Student: A lone arginine sits among the acidic side chains of this site on the cytochrome bc1 complex Rieske iron-sulfur subunit from Nocardiopsaceae.

The target sequence is: MSRRRLLGTAGAAAAVTAVSACGEPPSPQEVRRGHVVGQTTDVPEGGGKVFSHSKLVVTQPEEGEYKAFSAACTHGGCTVQEVDGEVIRCLCHGSEFDMVSGEPLAGPAKEPLAPFTVTIDGTDIILD

The starting binder, a nanobody, is: ELQLVESGGGLVQAGGSLTVSCAASGDISNIKSMGWSRQAPGKERELVAEITRKGKIKYADTVKGRFTISRDNAKNTLYLQMNSLKPEDTAMYYCAALQRLSETKAKKHWGQGTQVTVSG

Computed backbone of the complex, before any changes:
């Protein structure tokens, strides 16, 4: 009976799960179509909101205009934590993304956040 | 092109105070926010303080109550007043500005940095 399969993965996973340092968590998560992500009342105009349960960040660059992106930082899969100053921020290593396009503004991330489309139904933000 | 130049860094004793400045020049149009970040040797760059065009201010938890960000729009200058300095505040302090270039394009501009060293 081989014991090799227990140690290599578990050890690496333990090192990665010291992910308070922005390791490789299993993210982005699959986002389900038709899911209510959150409420428009939580998304400030000229800003945004991270919806951790849906693994999405939703921004409102102009009144009534909503954009959605994966909350998985492209540098290591940390969940982005906030939207301030028109910037989506991952505090794990300091990556920053444009709230309008998802494009990286400051590294170490080099790839944009994955875009998603949402529909507004009343105050509900619904993932398409 | 937007240019950012920091000044005012130096050596200061623990418990002391220091103000760093950042002069913005060149193409200063459509700046949405300005702020200070710092980087100590071997550490990641971290946001210290930020002020938006509309005056909203954010501080890192590690500096709240000790640091004050402000700006003088007539002089296009950003300030960071640092009080009650600790050895842990030792870092290169960088000025940054977010400039909106078009509806879908923005650029983050950085200065060269100014060194702050807190002894004791």
């Amino acid at each position: 009976m081989s014991r090799r399969r227990l140690l290599g993965t578990a050890g690496a996973a333990a090192a990665v799960t010291a992910v308070s340092a922005c390791g490789e968590p299993p993210s982005p998560q699959e986002v389900r179509r038709g899911h209510v992500v959150g409420q428009t009342t939580d998304v400030p105009e000229g800003g945004g909101k991270v919806f951790s349960h849906s693994k999405l960040v939703v921004t409102q660059p102009e009144e009534g205009e909503y954009k959605a992106f994966s909350a998985a930082c492209t540098h290591g899969g940390c969940t982005v934590q906030e939207v301030d100053g028109e910037v989506i921020r991952c505090l794990c290593h300091g990556s920053e993304f444009d709230m309008v396009s998802g494009e990286p503004l400051a590294g170490p991330a080099k790839e944009p956040l994955a875009p998603f489309t949402v529909t507004i139904d009343g105050t509900d933000i619904i993932l398409d | 092109e937007l240019q950012l130049v920091e000044s005012g860094g130096g050596l200061v004793q623990a418990g002391g105070s220091l103000t760093v400045s950042c002069a913005a020049s060149g193409d200063i149009s459509n700046i949405k926010s300005m702020g200070w970040s710092r980087q100590a040797p071997g550490k990641e760059r971290e946001l210290v303080a930020e002020i938006t065009r509309k005056g909203k201010i954010k501080y890192a938890d590690t500096v709240k109550g000790r640091f004050t960000i402000s700006r003088d729009n007539a002089k296009n200058t950003l300030y960071l007043q640092m009080n009650s300095l600790k050895p842990e505040d030792t870092a290169m302090y960088y000025c940054a500005a977010l400039q909106r270039l078009s509806e879908t394009k923005a650029k983050k501009h950085w200065g060269q940095g100014t060194q702050v060293t807190v002894s004791g």

How should I read its variants?

Tutor: Structures and outcomes alike are computed, with no experiment to confirm them. Each round is compared with the reference, the best design so far. Numbering is sequential along each chain, without an antibody scheme.

Student: What is the expected outcome of changing the binder's glutamate 50 to tyrosine and threonine 52 to serine?

Tutor: Probably greatly diminished binding. In the reference's CDR2, Glu50 forms a salt bridge with that lone target arginine, Arg89, and Thr52 grazes target Gly85. The variant cannot be placed reliably. Losing the bridge is a plausible cause, but the swaps come together.

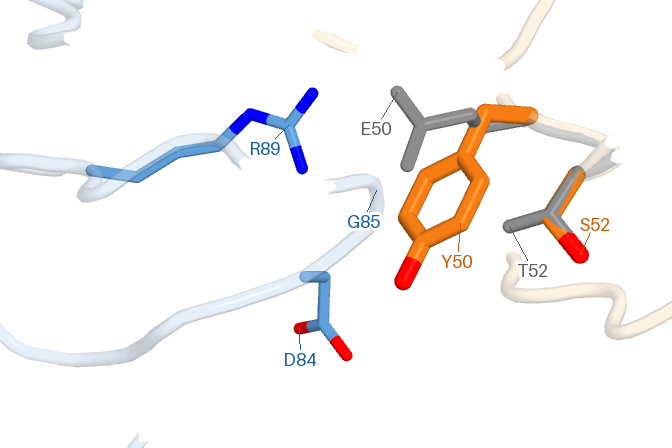
Glutamate 50 to tyrosine and threonine 52 to serine are overlaid on the earlier pose, with old side chains gray, new ones orange, and target Asp84, Gly85 and Arg89 blue. Throughout, dashed lines are the polar contacts of just the one model drawn; the description keeps to bonds found in a majority of the models.

Student: Which way does affinity move with lysine 107 to glutamine?

Tutor: It is predicted to stay about level, so the reference stands. Either side chain at this CDR3 position only brushes target Leu105.

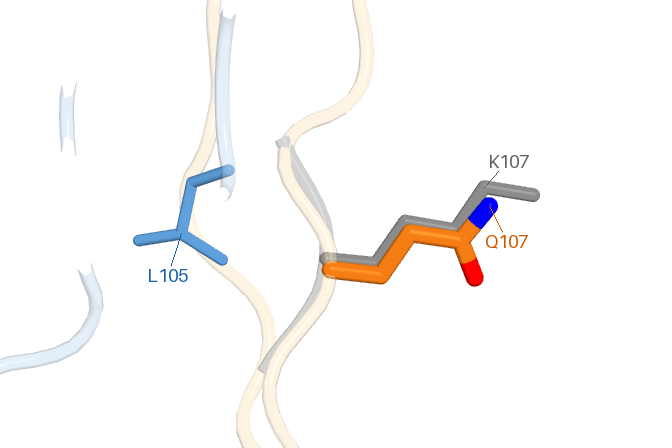
Lysine 107 to glutamine is shown beside target Leu105.

Student: How does lysine 58 to tyrosine affect the favourability of binding?

Tutor: Computed favourability goes down. Lys58 in CDR2 bridges to target Glu82 and Asp84, whereas tyrosine just skims Asp84. A neutral ring apparently cannot replace a positive charge between two carboxylates.

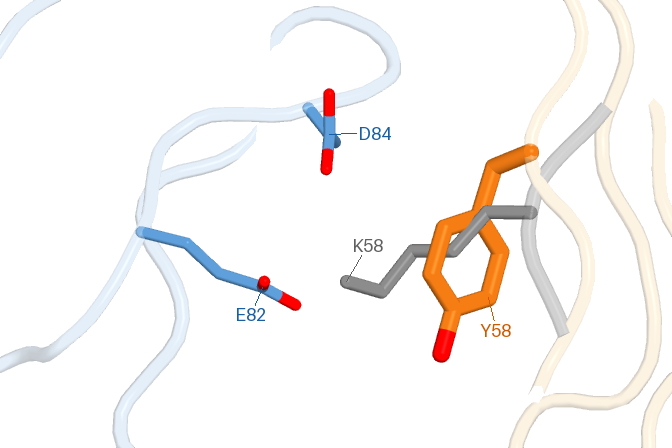
Lysine 58 to tyrosine is shown with target Glu82 and Asp84.

Student: What should I expect from glutamate 50 to histidine?

Tutor: Weaker predicted binding. Histidine rests against target Asp84 and Gly85 and hydrogen-bonds to the latter's backbone, but gives up the bridge to Arg89. Binder Arg100 also loses its bridge to target Glu86. New contacts, including binder Lys54 pairing with target Glu45, seem not to compensate.

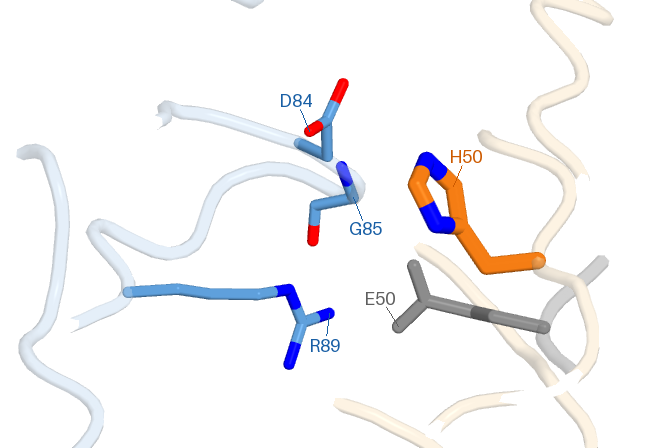
Glutamate 50 to histidine appears with target Asp84, Gly85 and Arg89.

Student: Where does affinity go with lysine 32 to serine?

Tutor: Sharply downward, in the prediction. Lys32 in CDR1 lies against target Glu86. Serine hydrogen-bonds to that residue, but the binder shifts, separating its Glu50 from target Arg89 and its Lys58 from target Glu82. A local gain can come with larger losses elsewhere.

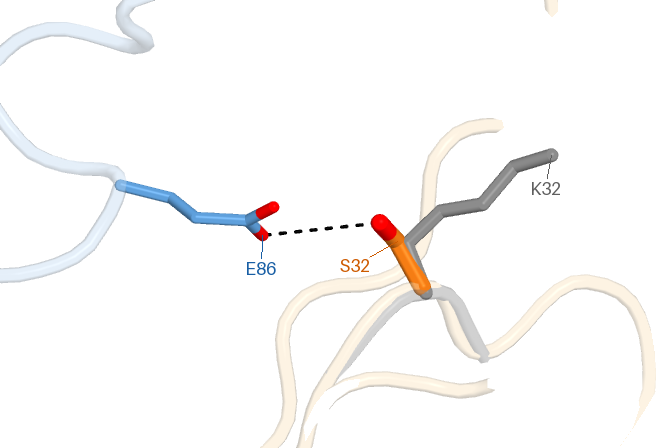
Lysine 32 to serine appears by target Glu86, with the old binder overlaid on the new pose.

Student: What happens to favourability with threonine 104 to glutamate?

Tutor: It is predicted to rise, making this the new reference. Both side chains in CDR3 lightly touch target Asp98, Val100 and Ser101, and glutamate also just reaches target Lys67. That attraction may help, though binder Glu103 now nears the like-charged target Glu65, so the contacts give no clear explanation.

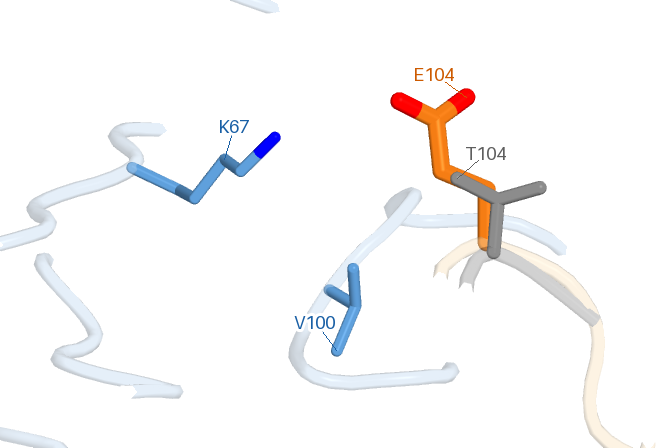
Threonine 104 to glutamate is shown with target Lys67 and Val100.

Student: What is the likely outcome of alanine 106 to aspartate?

Tutor: Much weaker binding is expected. Ala106 in CDR3 sits at the edge of target Asp98 and Leu105, and the variant has no dependable pose. Aspartate would put negative charge beside a carboxylate and a hydrophobic side chain, probably suiting neither.

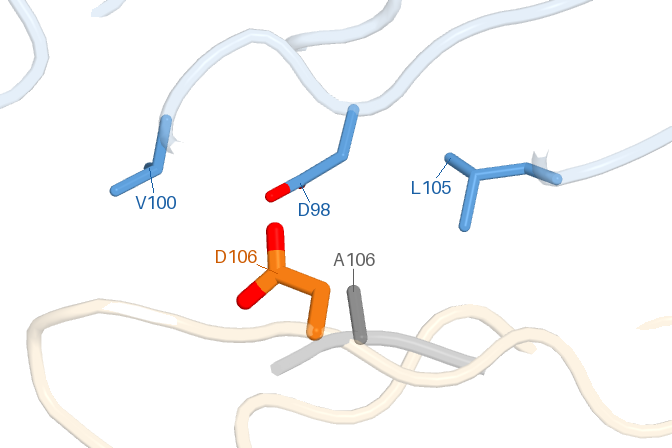
Alanine 106 to aspartate appears with target Asp98, Val100 and Leu105.

Student: How does affinity move with glutamate 50 to tryptophan plus alanine 106 to asparagine?

Tutor: Predicted affinity falls steeply, and the binding arrangement becomes uncertain. Tryptophan cannot keep the salt bridge to target Arg89, while asparagine adds polar bulk near target Asp98 and Leu105. Either could be responsible.

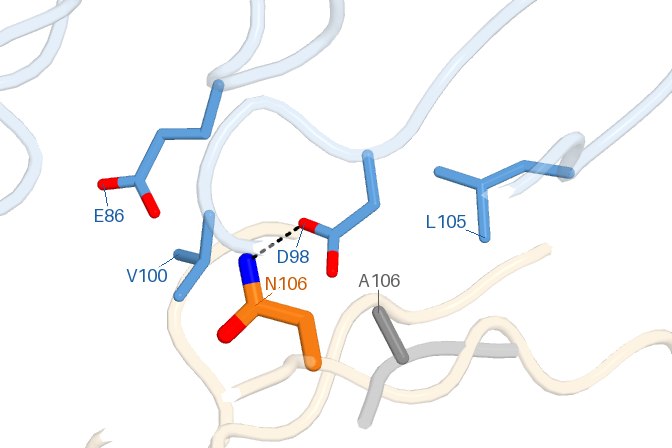
Alanine 106 to asparagine is shown with target Glu86, Asp98, Val100 and Leu105.

Student: How is favourability affected by lysine 32 to asparagine with leucine 98 to arginine?

Tutor: It is computed to drop a long way. In the reference, Lys32 and the CDR3 residue Leu98 both lean on target Glu86, with Leu98 also meeting target Val87 and Leu105. No trustworthy pose emerges, so disruption of that packing is only an inference.

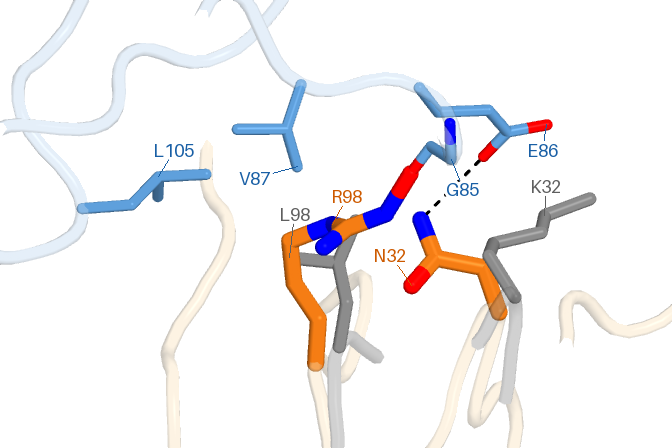
Lysine 32 to asparagine and leucine 98 to arginine appear with target Gly85, Glu86, Val87 and Leu105.

Student: What do you expect from lysine 32 to arginine with leucine 98 to glycine?

Tutor: Greatly diminished binding is predicted. Arg32 stays against target Glu86 and bridges to target Glu62, but glycine keeps none of leucine's packing. Binder Arg100 also loses its bridge to Glu86. The missing leucine is a suspect, though this round cannot separate the swaps.

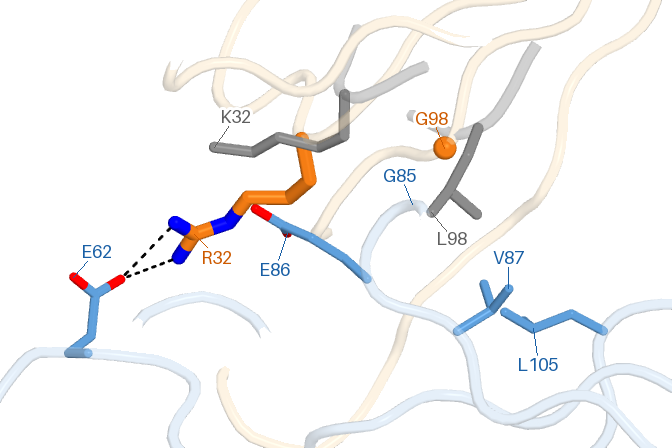
Lysine 32 to arginine and leucine 98 to glycine appear with target Glu62, Gly85, Glu86, Val87 and Leu105.

Student: Which direction does affinity take with serine 102 to threonine and glutamate 103 to proline?

Tutor: Upward, by prediction, and both CDR3 swaps join Glu104 in the reference. Position 102 makes no lasting target contact either way. Proline removes the negative charge near target Glu65 and grazes target Val100. Less repulsion or a stiffer loop might help, but neither swap earns individual credit.

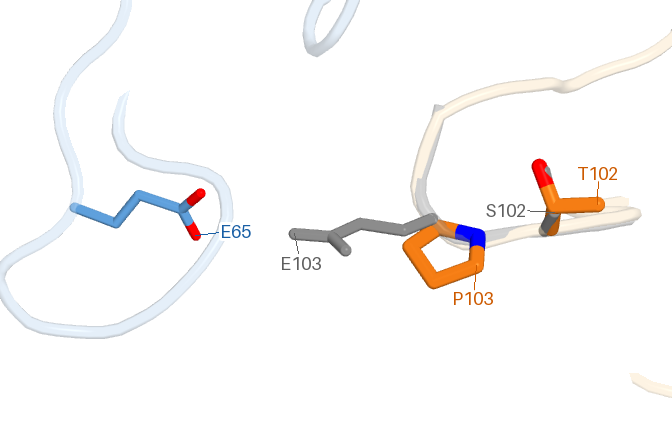
Serine 102 to threonine and glutamate 103 to proline are shown with target Glu65.

Student: What does lysine 32 to leucine do to favourability?

Tutor: Modelled favourability falls greatly. Leucine still rests on target Glu86, but binder Arg45, Leu47 and Leu98 lose contacts with target Gly94, Arg89 and Val87, respectively. Packing without a positive charge seems insufficient here.

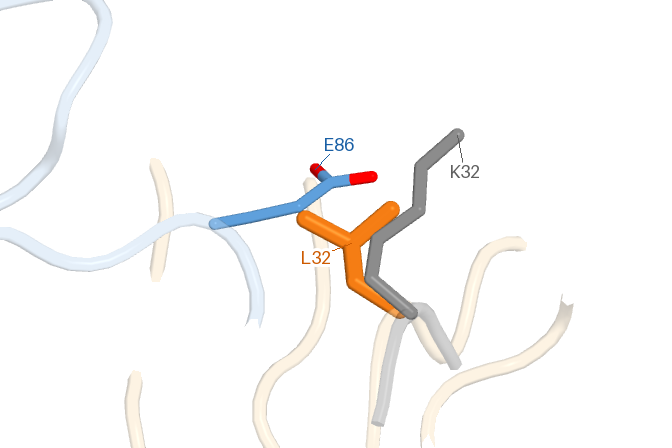
Lysine 32 to leucine is shown beside target Glu86.

Student: And the expected outcome of lysine 32 to arginine alone?

Tutor: Probably about unchanged binding, so the reference keeps lysine. Arginine lies against target Glu86 and forms a salt bridge with it, although contacts with target Gly94 and Val87 disappear elsewhere. A long, positive side chain appears to suffice, which points to Gly98 as the main liability in the earlier pair.

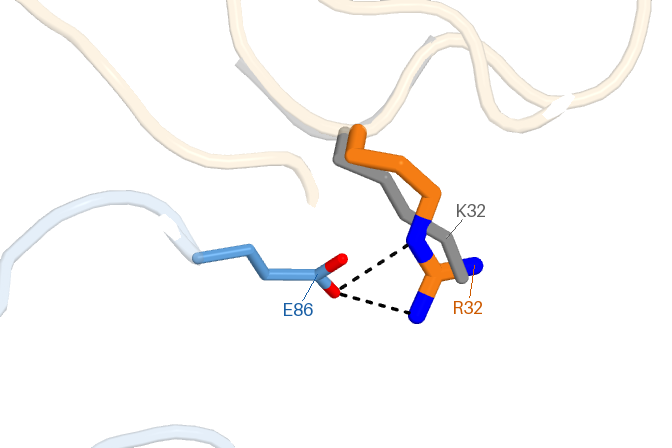
Lysine 32 to arginine is shown beside target Glu86.

Student: Where does affinity move with lysine 58 to arginine and alanine 106 to leucine?

Tutor: Far downward, as modelled. Arg58 keeps the bridge to target Asp84, loses Glu82 and approaches the target's positive Arg89. Leu106 settles against target Asp98 and Leu105, while framework residues Glu44, Arg45 and Leu47 lose contacts. Each swap's share is unresolved.

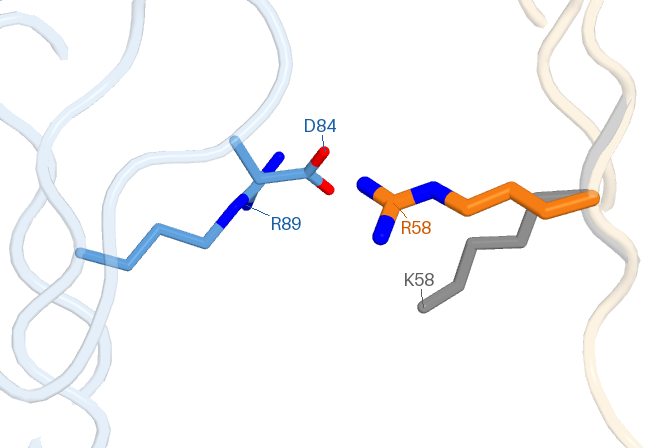
Lysine 58 to arginine appears with target Asp84 and Arg89, with the old binder overlaid on the new pose.

Student: How does favourability respond to serine 33 to glutamine?

Tutor: It goes up in the prediction, and the swap enters the reference. Ser33 in CDR1 scarcely reaches target Gly85. Glutamine fits against it and hydrogen-bonds to the backbone of target Asp84 and Glu86. Its reach seems to outweigh binder Glu50 coming near the like-charged Asp84 and binder Leu98 leaving target Val87.

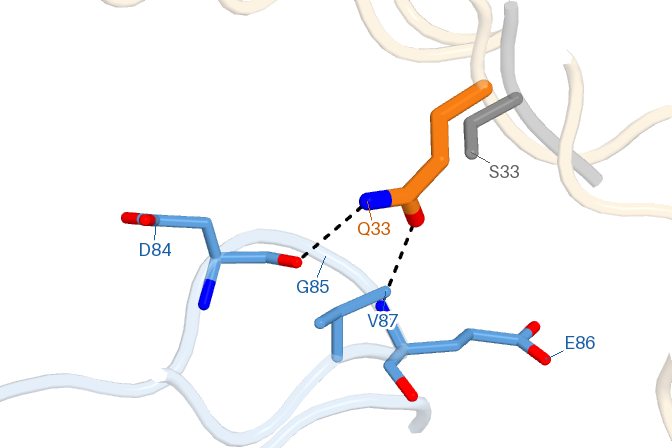
Serine 33 to glutamine appears with target Asp84, Gly85, Glu86 and Val87.

Student: What outcome is expected for glutamate 50 to arginine?

Tutor: Much poorer predicted binding. Arginine turns the repulsion with target Asp84 into a salt bridge, but forfeits the bridge to target Arg89, and binder Gln33 loses both backbone hydrogen bonds. Every replacement of Glu50 so far is consistent with the Arg89 pairing being important.

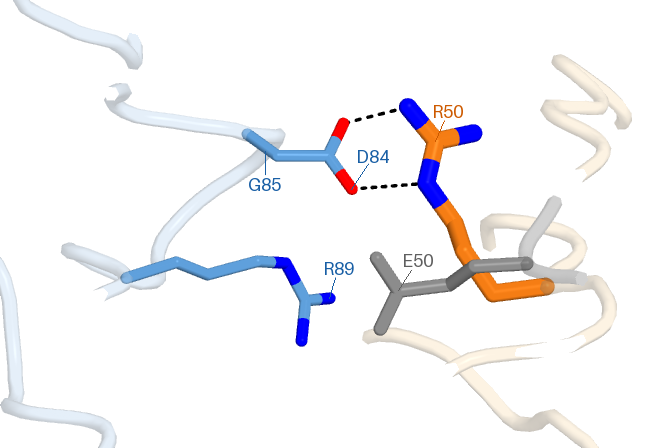
Glutamate 50 to arginine is shown with target Asp84, Gly85 and Arg89.

Student: Which way does affinity go with arginine 100 to lysine?

Tutor: Computed affinity drops sharply. Arg100 in CDR3 bridges target Glu86 and Asp98 and rests on target Val100, while lysine keeps only the Glu86 bridge. The charge is the same, so arginine's length and broad guanidinium group probably matter.

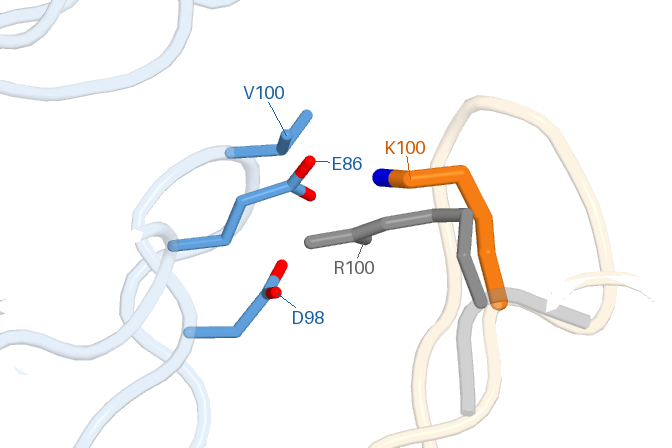
Arginine 100 to lysine appears with target Glu86, Asp98 and Val100.

Student: Which design ranks highest overall?

Tutor: The one combining serine 33 to glutamine, serine 102 to threonine, glutamate 103 to proline and threonine 104 to glutamate. Its predicted binding is far better than the start's, and its interface is modelled with confidence.

Its sequence is: ELQLVESGGGLVQAGGSLTVSCAASGDISNIKQMGWSRQAPGKERELVAEITRKGKIKYADTVKGRFTISRDNAKNTLYLQMNSLKPEDTAMYYCAALQRLTPEKAKKHWGQGTQVTVSG

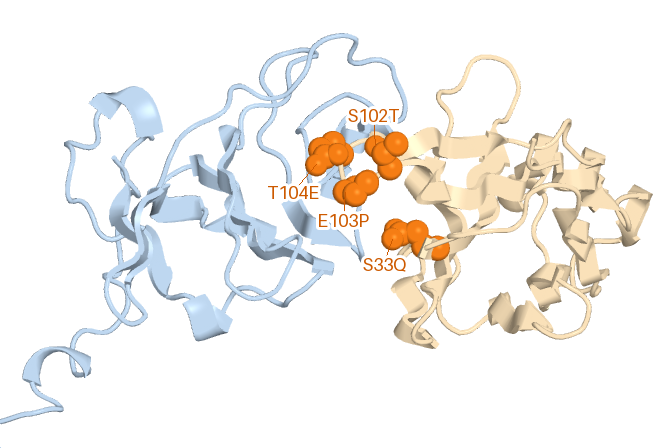
The whole final complex shows the target in pale blue and the binder in pale orange, with side chains that differ from the start as orange spheres.

Student: So what does this target want from a binder?

Tutor: The predictions favour positive side chains facing the target's acids: lysine or arginine at binder position 32 against Glu86, Lys58 between Glu82 and Asp84, and Arg100 spanning Glu86 and Asp98. Binder Lys108 also pairs with target Glu96, though no swap tests it. The target's lone Arg89 calls for the opposite charge, supplied by binder Glu50.

They also favour binder Leu98 against target Glu86 and Leu105, Gln33 reaching the target's backbone, and Thr102, Pro103 and Glu104 at the interface's edge. Alanine is the safest choice at binder position 106, though only aspartate is tried alone there. They disfavour replacing Glu50, removing the charge at 32 or 58, stripping the side chain from 98, and treating lysine as a substitute for Arg100.